The target is the DUF2470 domain-containing protein from Mortierellaceae, and the binder is an antibody Fv.

Target sequence: MQRRAQKQKDPIAEYSARLCEYINSQPAVALSYARYFGEYSTATKATVTSIDQNGFDIVCHDQGEEHEVRVAFSYSLHAVSQARDELLSLAKEAETALRGSDPQSQPIGDITGSGCADDAGDAAGISGDLP

Starting binder, heavy chain then light chain, each numbered sequentially from 1: VH: QVQLQESGAELVRPGASVKLSCKASGYIFTDYSMNWVKQRPGQGLEWIGNINMSDGSTNYNQKFKDKATLTVDKSSNTAYIQLSSPTSEDSAVYYCTRFFVDVSYWGQGTTLTVSA VL: DIQLTQSPALMSASPGEKVTMTCSASSSVSYIYWYQQKPRSSPKPWIYLTKLLESGVPARFSGSGSGTSYSLTISSMEAEDAATYYCQQDKSGRYTFGGGTKLELK

Computed backbone of the complex, before any changes:
């Protein structure tokens, strides 16, 4: 019996390293994914480690420990353009939720478990957001 | 939705410092770097550098590191490029642009004229 | 920094003709990006990651290449394709653009 050599290749996985590089060049975006979707609201660093047609993986640092987070896309992607759209849409969702509906507004101090928290102040986030 | 609104055309004397602005809207600007690109009349595009909108750190094209200074004002969602000691070689259109995951948005461009 | 050399600097094509323009890098890059620019407009993203079309770009456009040699091809020229095309690379977080290829309708 001959097994098929393979199913249709994952068109996103071919570009995984490049897409991760772009997200990680914006550390505040990576951190937003971990804080919101991973529920690590006090995370101080996050790195996207792989992306495929179904979602992406994050390693984040929270309270001296390392955690793994998987964020699922809402559907199985068939093109890189859909990954770009999903990554942008999920970033907007996370950023908005962490700061409420006003991107100019920021909570003061610790947010008591609600999922909205001040950024830790990385290159792409709200660094130095203490008046 | 994403908009990058650049300041209006400038006419300056040689040597007079000039500062151009790019106001961002439609996204959380501190999450993304801002890039600046120069285009002289009838010529191609040159990347000047970028700035992290949250902490102000910069990365310059070596050609421009003694010419351009990139800054940010987080309270107004505005990035700036300052050109020191302008000459006629600095007469160009200056674009601001934002990249994320290979998606780019461009401002409309600011024409700078350095008159003799 | 990596230099990108576009060739030819200027070309003309009649409607229906196949158009090919090139972008050569001074050292190996992983990906090339293409922009279309019409007079009095900012550059528009056109092709990303060497071969993927931006949204709204007609299927007659294609990109190819690897290493130091890249190309943009239009399978059948249309009047609206007359523009200047720029290639770009961003290896090591440093961006460079080619000098451009101006494509005119003959």
């Amino acid at each position: 019996m001959q097994r098929r050599a393979q199913k249709q290749k994952d068109p996103i996985a071919e570009y995984s390293a490049r897409l991760c590089e772009y997200i990680n060049s914006q550390p505040a975006v990576a951190l937003s994914y971990a804080r919101y979707f991973g529920e690590y609201s006090t995370a101080t660093k996050a790195t996207v480690t792989s992306i495929d047609q179904n979602g992406f993986d994050i390693v984040c640092h929270d309270q001296g420990e390392e955690h793994e987070v998987r964020v699922a896309f809402s559907y199985s992607l068939h093109a890189v353009s859909q990954a770009r759209d999903e990554l942008l849409s999920l970033a907007k969702e996370a950023e908005t939720a962490l700061r409420g509906s006003d991107p100019q507004s920021q909570p003061i101090g610790d947010i008591t478990g609600s999922g909205c928290a001040d950024d830790a102040g990385d290159a792409a986030g709200i660094s130095g957001d203490l008046p | 939705q994403v908009q990058l609104q650049e300041s209006g055309a400038e006419l300056v004397r040689p040597g007079a410092s000039v500062k151009l602005s790019c106001k961002a809207s439609g996204y959380i600007f501190t999450d993304y770097s801002m890039n600046w690109v120069k285009q002289r009349p009838g010529q191609g595009l040159e990347w000047i550098g970028n700035i992290n909108m949250s902490d102000g750190s910069t990365n310059y094209n070596q050609k421009f590191k003694d010419k351009a200074t990139l800054t940010v004002d987080k309270s107004s969602n505005t990035a700036y490029i300052q050109l020191s000691s302008p000459t006629s070689e600095d007469s160009a259109v200056y674009y601001c642009t934002r990249f994320f995951v290979d998606v780019s948005y461009w401002g409309q461009g600011t024409t700078l004229t350095v008159s003799a | 920094d990596i230099q990108l050399t576009q060739s030819p600097a200027l070309m003309s094509a009649s409607p229906g003709e196949k158009v090919t323009m090139t972008c050569s890098a001074s050292s190996s890059v992983s990906y090339i990006y293409w922009y279309q620019q019409k007079p009095r407009s900012s550059p528009k993203p056109w092709i990303y990651l060497t071969k993927l079309l931006e949204s709204g770009v007609p299927a007659r456009f294609s990109g190819s290449g690897s290493g130091t040699s890249y190309s943009l091809t239009i399978s059948s020229m249309e009047a609206e394709d007359a523009a200047t095309y720029y290639c770009q690379q961003d290896k090591s977080g440093r961006y460079t653009f080619g000098g451009g290829t101006k494509l005119e309708l003959k």

Every structure here, and every gain, loss or neutral result, is a computational estimate rather than a measurement.

Q: The first round tests light-chain D90->Y in CDR-L3. In the starting design, D90 forms a salt bridge with target R18 and a hydrogen bond with target Y22. What happens when an acidic side chain gives way to an aromatic one?

A: The mutation brings a predicted gain and becomes part of the running best. Y90 now lies against target E21 and Y22, while its backbone hydrogen-bonds to R18. The salt bridge is gone, so the broad aromatic surface probably suits this spot better than the charge did. The binder also shifts its pose.

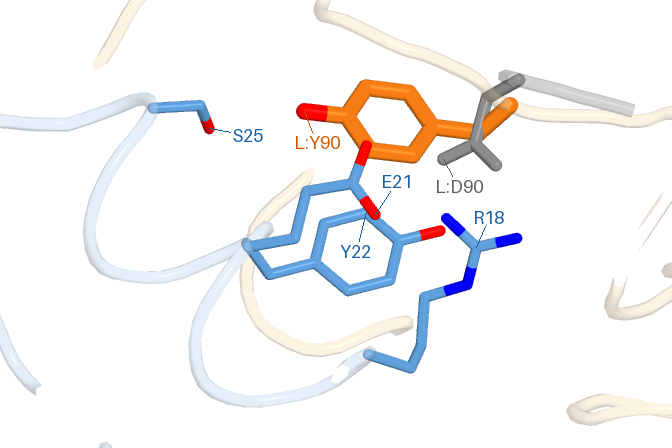
Light-chain D90->Y beside target R18, E21, Y22 and S25, with the old side chain gray, the new one orange and the target's residues blue. Dashes in these pictures mark polar contacts in a single prediction; only those that persist from model to model count as bonds in the text.

Q: Next comes light-chain Y48->G, at a framework position. Y48 hydrogen-bonds to target R84 and also rests against it. Can the interface do without this side chain?

A: It comes out far behind in the prediction, and the running best stays as it was. The model no longer settles on a reliable placement, so there are no new contacts to read. Glycine has no side chain to offer R84, which is a likely reason for the loss.

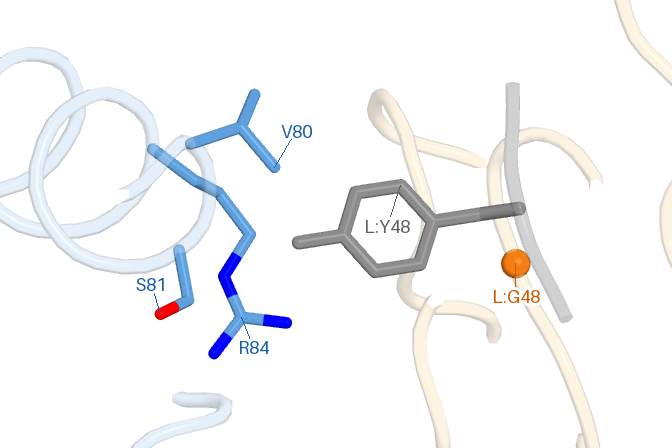
Light-chain Y48->G, with target V80, S81 and R84.

Q: Heavy-chain S54->N changes a small polar residue in CDR-H2 into a somewhat larger one. S54 has no steady contact with the target. Does the extra size matter?

A: The prediction is essentially neutral, so the mutation is not kept. The pose moves, yet N54 finds no steady partner either. A side chain that meets nothing before or after the change probably has little to add.

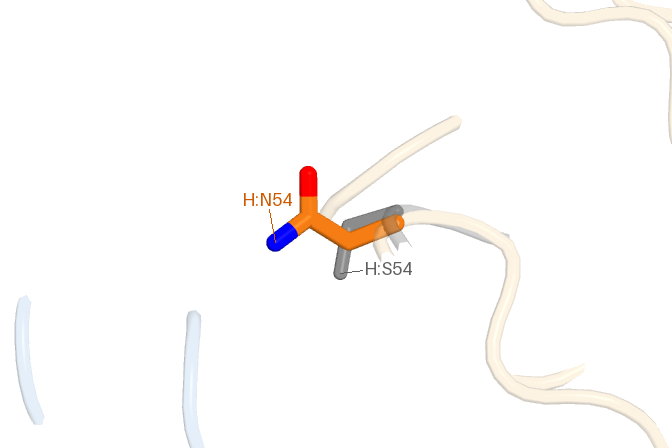
Heavy-chain S54->N, with no target residue close enough to be drawn.

Q: Two mutations arrive together: heavy-chain V101->L in CDR-H3 and light-chain K91->E in CDR-L3. V101 sits against target L88 and its backbone hydrogen-bonds to target R84, while K91 only grazes target E21. How does the pair fare?

A: The modelled interface improves, and both mutations join the running best. L101 reaches target Y22, I23, L87 and L88 and keeps the backbone bond to R84. E91 forms a salt bridge with R18, and heavy-chain F100 now also meets Y22. Leucine's larger greasy surface and glutamate's charge both seem to fit their surroundings, but this round cannot divide the credit between them.

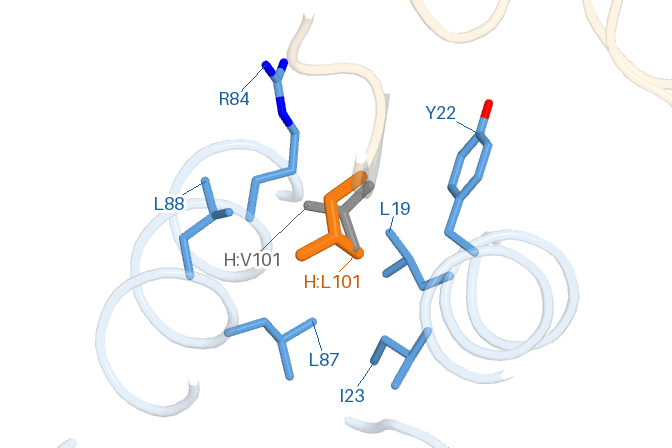
Heavy-chain V101->L, with target L19, Y22, I23, R84, L87 and L88.

Q: In CDR-H1, heavy-chain D31 lies against target A28 and E95, with its negative charge close to that of E95. The mutation is D31->F. Does removing the like charge and adding a ring help?

A: Predicted binding is about the same, and D31 stays. F31 touches more of the target, namely A28, V29, S32, E95 and I108, and the pose shifts. These contacts would suggest a benefit, and they do not explain why none appears.

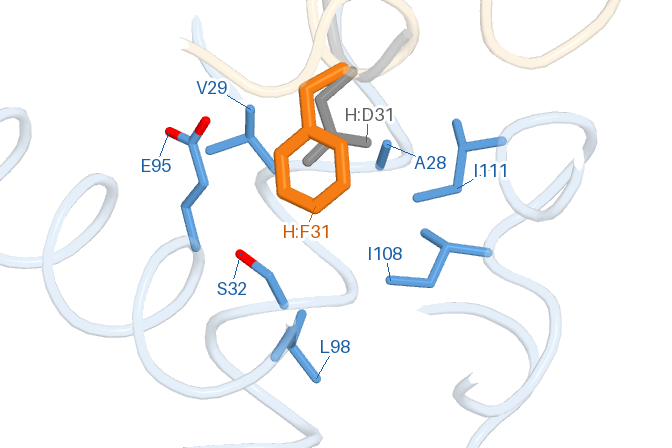
Heavy-chain D31->F, with target A28, V29, S32, E95, L98, I108 and I111.

Q: This round joins light-chain E54->I in CDR-L2 with light-chain Y90->N in CDR-L3. E54 holds a salt bridge with target R84. Y90 lies against R18, E21 and Y22, with its backbone bonded to R18. What do the two changes do together?

A: The pair is predicted to diminish binding severely, and neither mutation is kept. I54 has only slight contact with R84. N90 hydrogen-bonds to R18 and Y22, but light-chain S92 loses its backbone bond to E21. Isoleucine cannot pair with R84's charge, and asparagine lacks tyrosine's ring; either could be to blame.

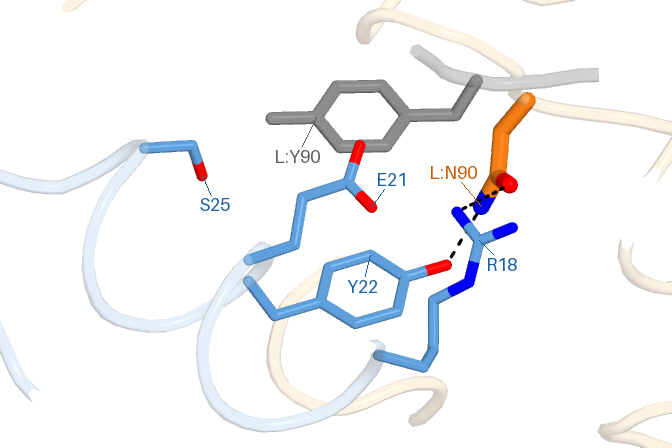
Light-chain Y90->N, with target R18, E21, Y22 and S25.

Q: Heavy-chain I28->T in CDR-H1 is combined with heavy-chain V103->D in CDR-H3. I28 rests against target E95 and R99, and V103 has slight contact with R84 and L88. How does the interface respond to two more polar residues?

A: A large predicted loss follows, and the running best is unchanged. No dependable pose emerges, so the new contacts are unknown. Both mutations remove greasy surface, which may be the cause, though their separate effects cannot be told apart.

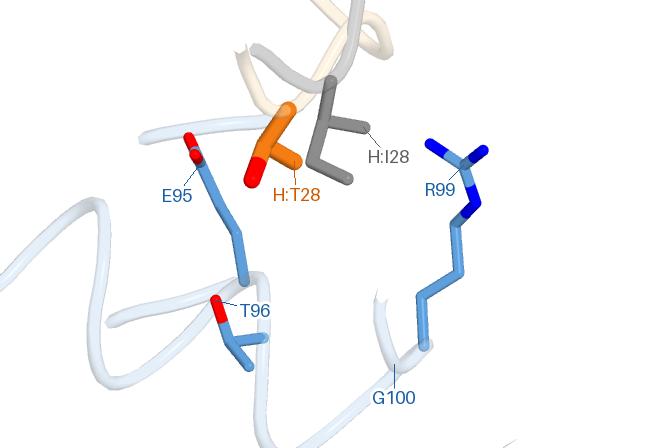
Heavy-chain I28->T, with target E95, T96, R99 and G100.

Q: Two light-chain glutamates are replaced at once, E54->R and E91->Q. E54 forms a salt bridge with target R84, and E91 forms one with target R18. What becomes of the design without these two charges?

A: It falls far behind in the prediction, and both glutamates stay. The model finds no trustworthy placement. Arginine at 54 would put like charges near each other, and glutamine at 91 is neutral, so lost charge pairing is a plausible reason. The round does not show which change costs more.

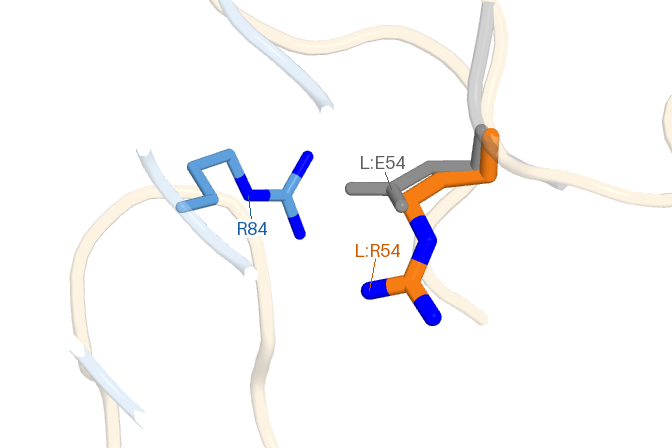
Light-chain E54->R, with target R84.

Q: Heavy-chain D102, in CDR-H3, hydrogen-bonds to target Y22 and rests against it. The mutation is D102->Y. Does a large aromatic side chain do better here?

A: The modelled interface deteriorates, and D102 is retained. Y102 gains ground against target L19, Y22 and R84, and its side chain hydrogen-bonds to the backbone of V80. Light-chain Y48, however, no longer rests against R84. Added contact evidently does not make up for what is lost, perhaps because the acidic group itself matters here.

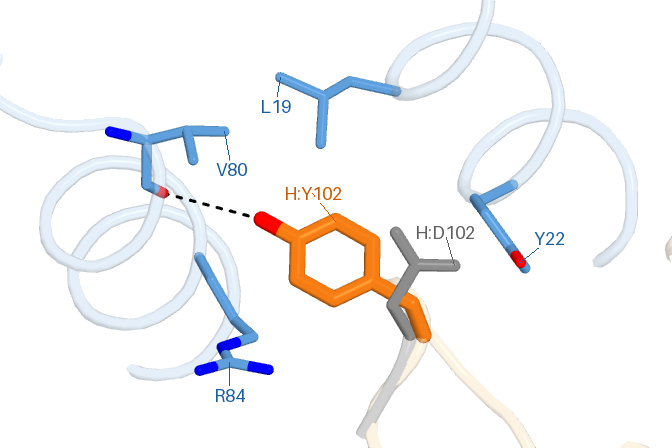
Heavy-chain D102->Y, with target L19, Y22, V80 and R84.

Q: Heavy-chain F100, also in CDR-H3, lies among target Y22, I23, Q26, V29 and L88. What does F100->T do in this mostly greasy setting?

A: Binding is predicted to drop sharply, so F100 remains. The model cannot place the variant with confidence. Threonine is smaller and more polar than phenylalanine, and probably cannot fill the same space.

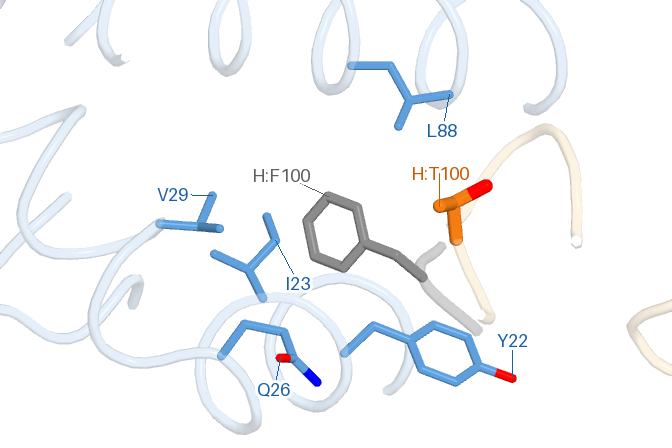
Heavy-chain F100->T, with target Y22, I23, Q26, V29 and L88.

Q: The same residue is tested again, this time as heavy-chain F100->L. Leucine stays greasy but lacks the ring. Is that enough to serve target Y22, I23, Q26, V29 and L88?

A: This is a predicted loss too, though a less severe one than with threonine, and F100 stays. The pose shifts, and L100 keeps only its contact with L88. Greasy character alone seems insufficient; the size and ring of phenylalanine appear to count.

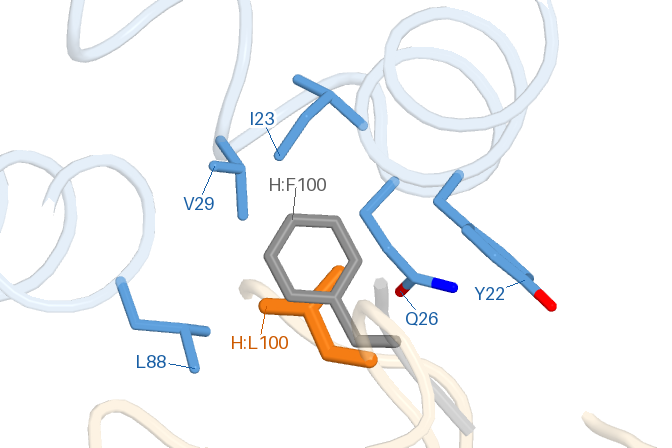
Heavy-chain F100->L, with target Y22, I23, Q26, V29 and L88.

Q: Light-chain Y31->Q in CDR-L1 and L49->I in CDR-L2 come together. Y31 rests against target Y15 and R18, and L49 against Y15. Can a polar residue and a reshaped greasy one hold this edge?

A: The pair comes out far behind, and the running best stands. Q31 just brushes R18, whereas I49 touches both Y15 and R18. Light-chain Y33 gains contact with R18 and Y22, but E91 loses its salt bridge with R18 and S92 its backbone bond to E21. Losing the ring at 31 may start the trouble, although L49->I is not ruled out.

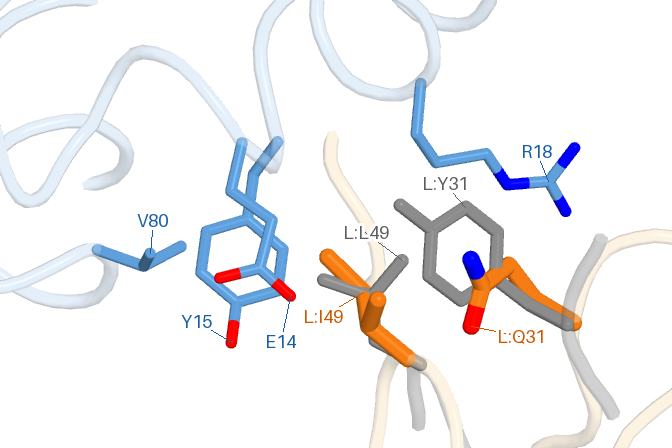
Light-chain Y31->Q and L49->I, with target E14, Y15, R18 and V80.

Q: Light-chain Y33, in CDR-L1, hydrogen-bonds to target R18 and Y22. The mutation is Y33->L, which cannot make those bonds. What follows?

A: Y33->L is predicted to boost binding, and it joins the running best. L33 has only a light touch on Y22, and heavy-chain L101 no longer meets I23 as the pose shifts. The listed contacts decrease, so they do not explain the gain.

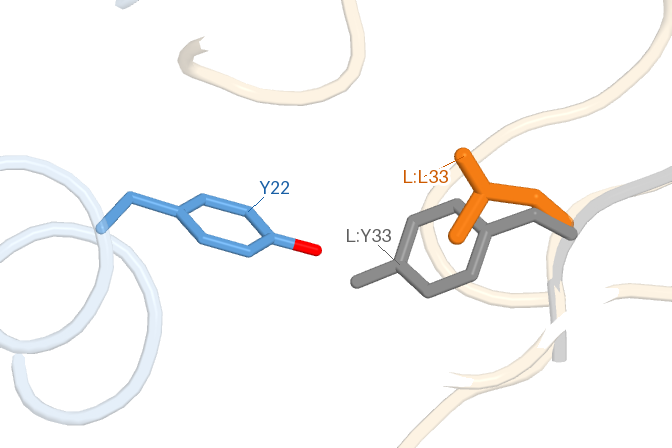
Light-chain Y33->L, with target Y22.

Q: Heavy-chain L101->A is paired with light-chain Y31->R. L101 now lies against target L19, Y22, L87 and L88, with its backbone bonded to R84, while Y31 rests against Y15 and R18. How does the design cope?

A: The prediction shows a heavy loss, and neither mutation is adopted. No reliable pose is found. Alanine offers much less greasy surface, and arginine brings a positive charge near R18, so either change could do harm.

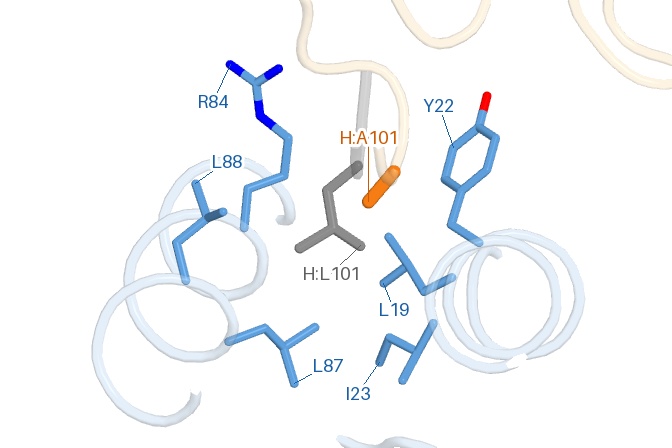
Heavy-chain L101->A, with target L19, Y22, I23, R84, L87 and L88.

Q: Heavy-chain D102 is tested once more, as D102->N. The aspartate hydrogen-bonds to target Y22 and rests against it, and its backbone bonds to R84. Asparagine is close in size but carries no charge. Is it an adequate stand-in?

A: The modelled interface deteriorates badly, and D102 stays. The variant has no pose firm enough to interpret. Since size hardly changes, the missing negative charge is the likeliest reason.

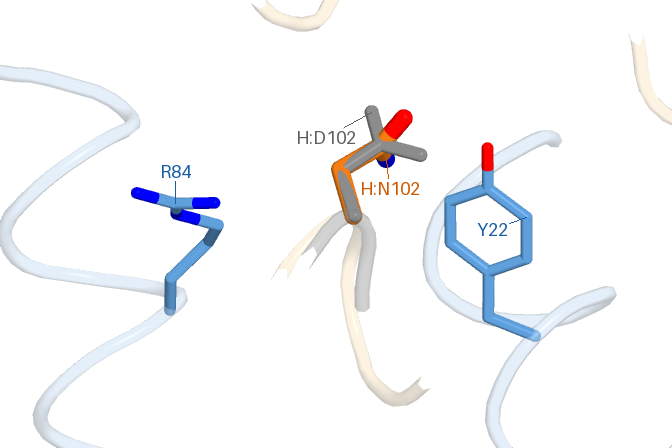
Heavy-chain D102->N, with target Y22 and R84.

Q: Heavy-chain N52->K in CDR-H2 joins heavy-chain L101->V in CDR-H3. N52 is only marginally in contact with target S25 and P27. L101 covers L19, Y22, L87 and L88, and its backbone bonds to R84. What does this combination do?

A: It comes out behind the running best and is not kept. K52 still has only faint contact with S25. V101 keeps the backbone bond but now meets just Y22 and R84. Heavy-chain V103 gains L88 and light-chain Y48 a hydrogen bond to R84, while light-chain L49 loses V80. Valine's smaller surface may explain the loss, but the lysine could contribute.

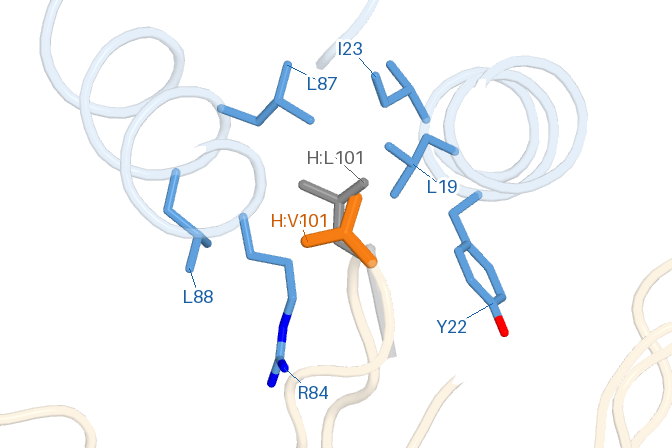
Heavy-chain L101->V, with target L19, Y22, I23, R84, L87 and L88.

The overall best design carries light-chain D90->Y, K91->E and Y33->L and heavy-chain V101->L, and shows a large predicted gain over the start.

Final binder, heavy chain then light chain: VH: QVQLQESGAELVRPGASVKLSCKASGYIFTDYSMNWVKQRPGQGLEWIGNINMSDGSTNYNQKFKDKATLTVDKSSNTAYIQLSSPTSEDSAVYYCTRFFLDVSYWGQGTTLTVSA VL: DIQLTQSPALMSASPGEKVTMTCSASSSVSYILWYQQKPRSSPKPWIYLTKLLESGVPARFSGSGSGTSYSLTISSMEAEDAATYYCQQYESGRYTFGGGTKLELK

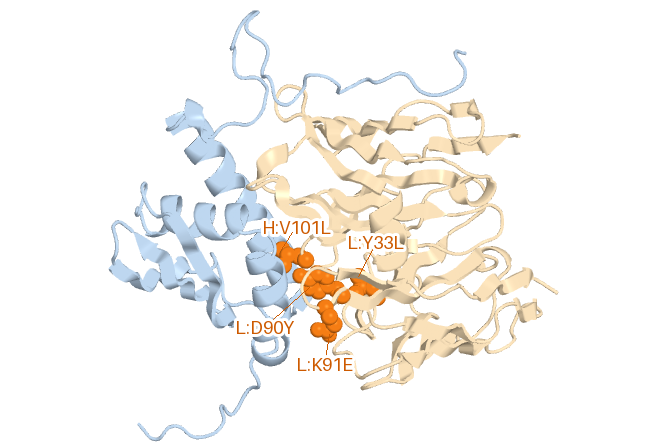
The whole final complex, with the target pale blue, the binder pale orange and the side chains that differ from the start shown as orange spheres.

What does this target want from a binder? The predictions favor a greasy centre in CDR-H3. Heavy-chain F100 should stay a large aromatic, since both leucine and threonine lose ground against target I23, Q26, V29 and L88. Leucine looks best at heavy-chain 101, facing L19, Y22, L87 and L88, though every change there came with a partner. Next to it, heavy-chain D102 should keep its acid: neither a neutral look-alike nor a larger ring replaces it.

Around that centre, the target's arginines favor acidic partners, with light-chain E54 facing R84 and E91 facing R18, although neither was tested alone. Light-chain Y48 should not be cut back to glycine. Tyrosine is favored over aspartate at light-chain 90, and probably suits 31 as well, where the evidence comes only from paired changes. Leucine is favored at light-chain 33, for reasons the contacts leave open. Heavy-chain I28 and V103 are best left greasy, with the same doubt about pairing. Heavy-chain 31 and 54 tolerated the changes tried and offer little leverage. Above all, avoid shrinking the central greasy residues or stripping the acids, and do not assume that more contacts mean a better prediction.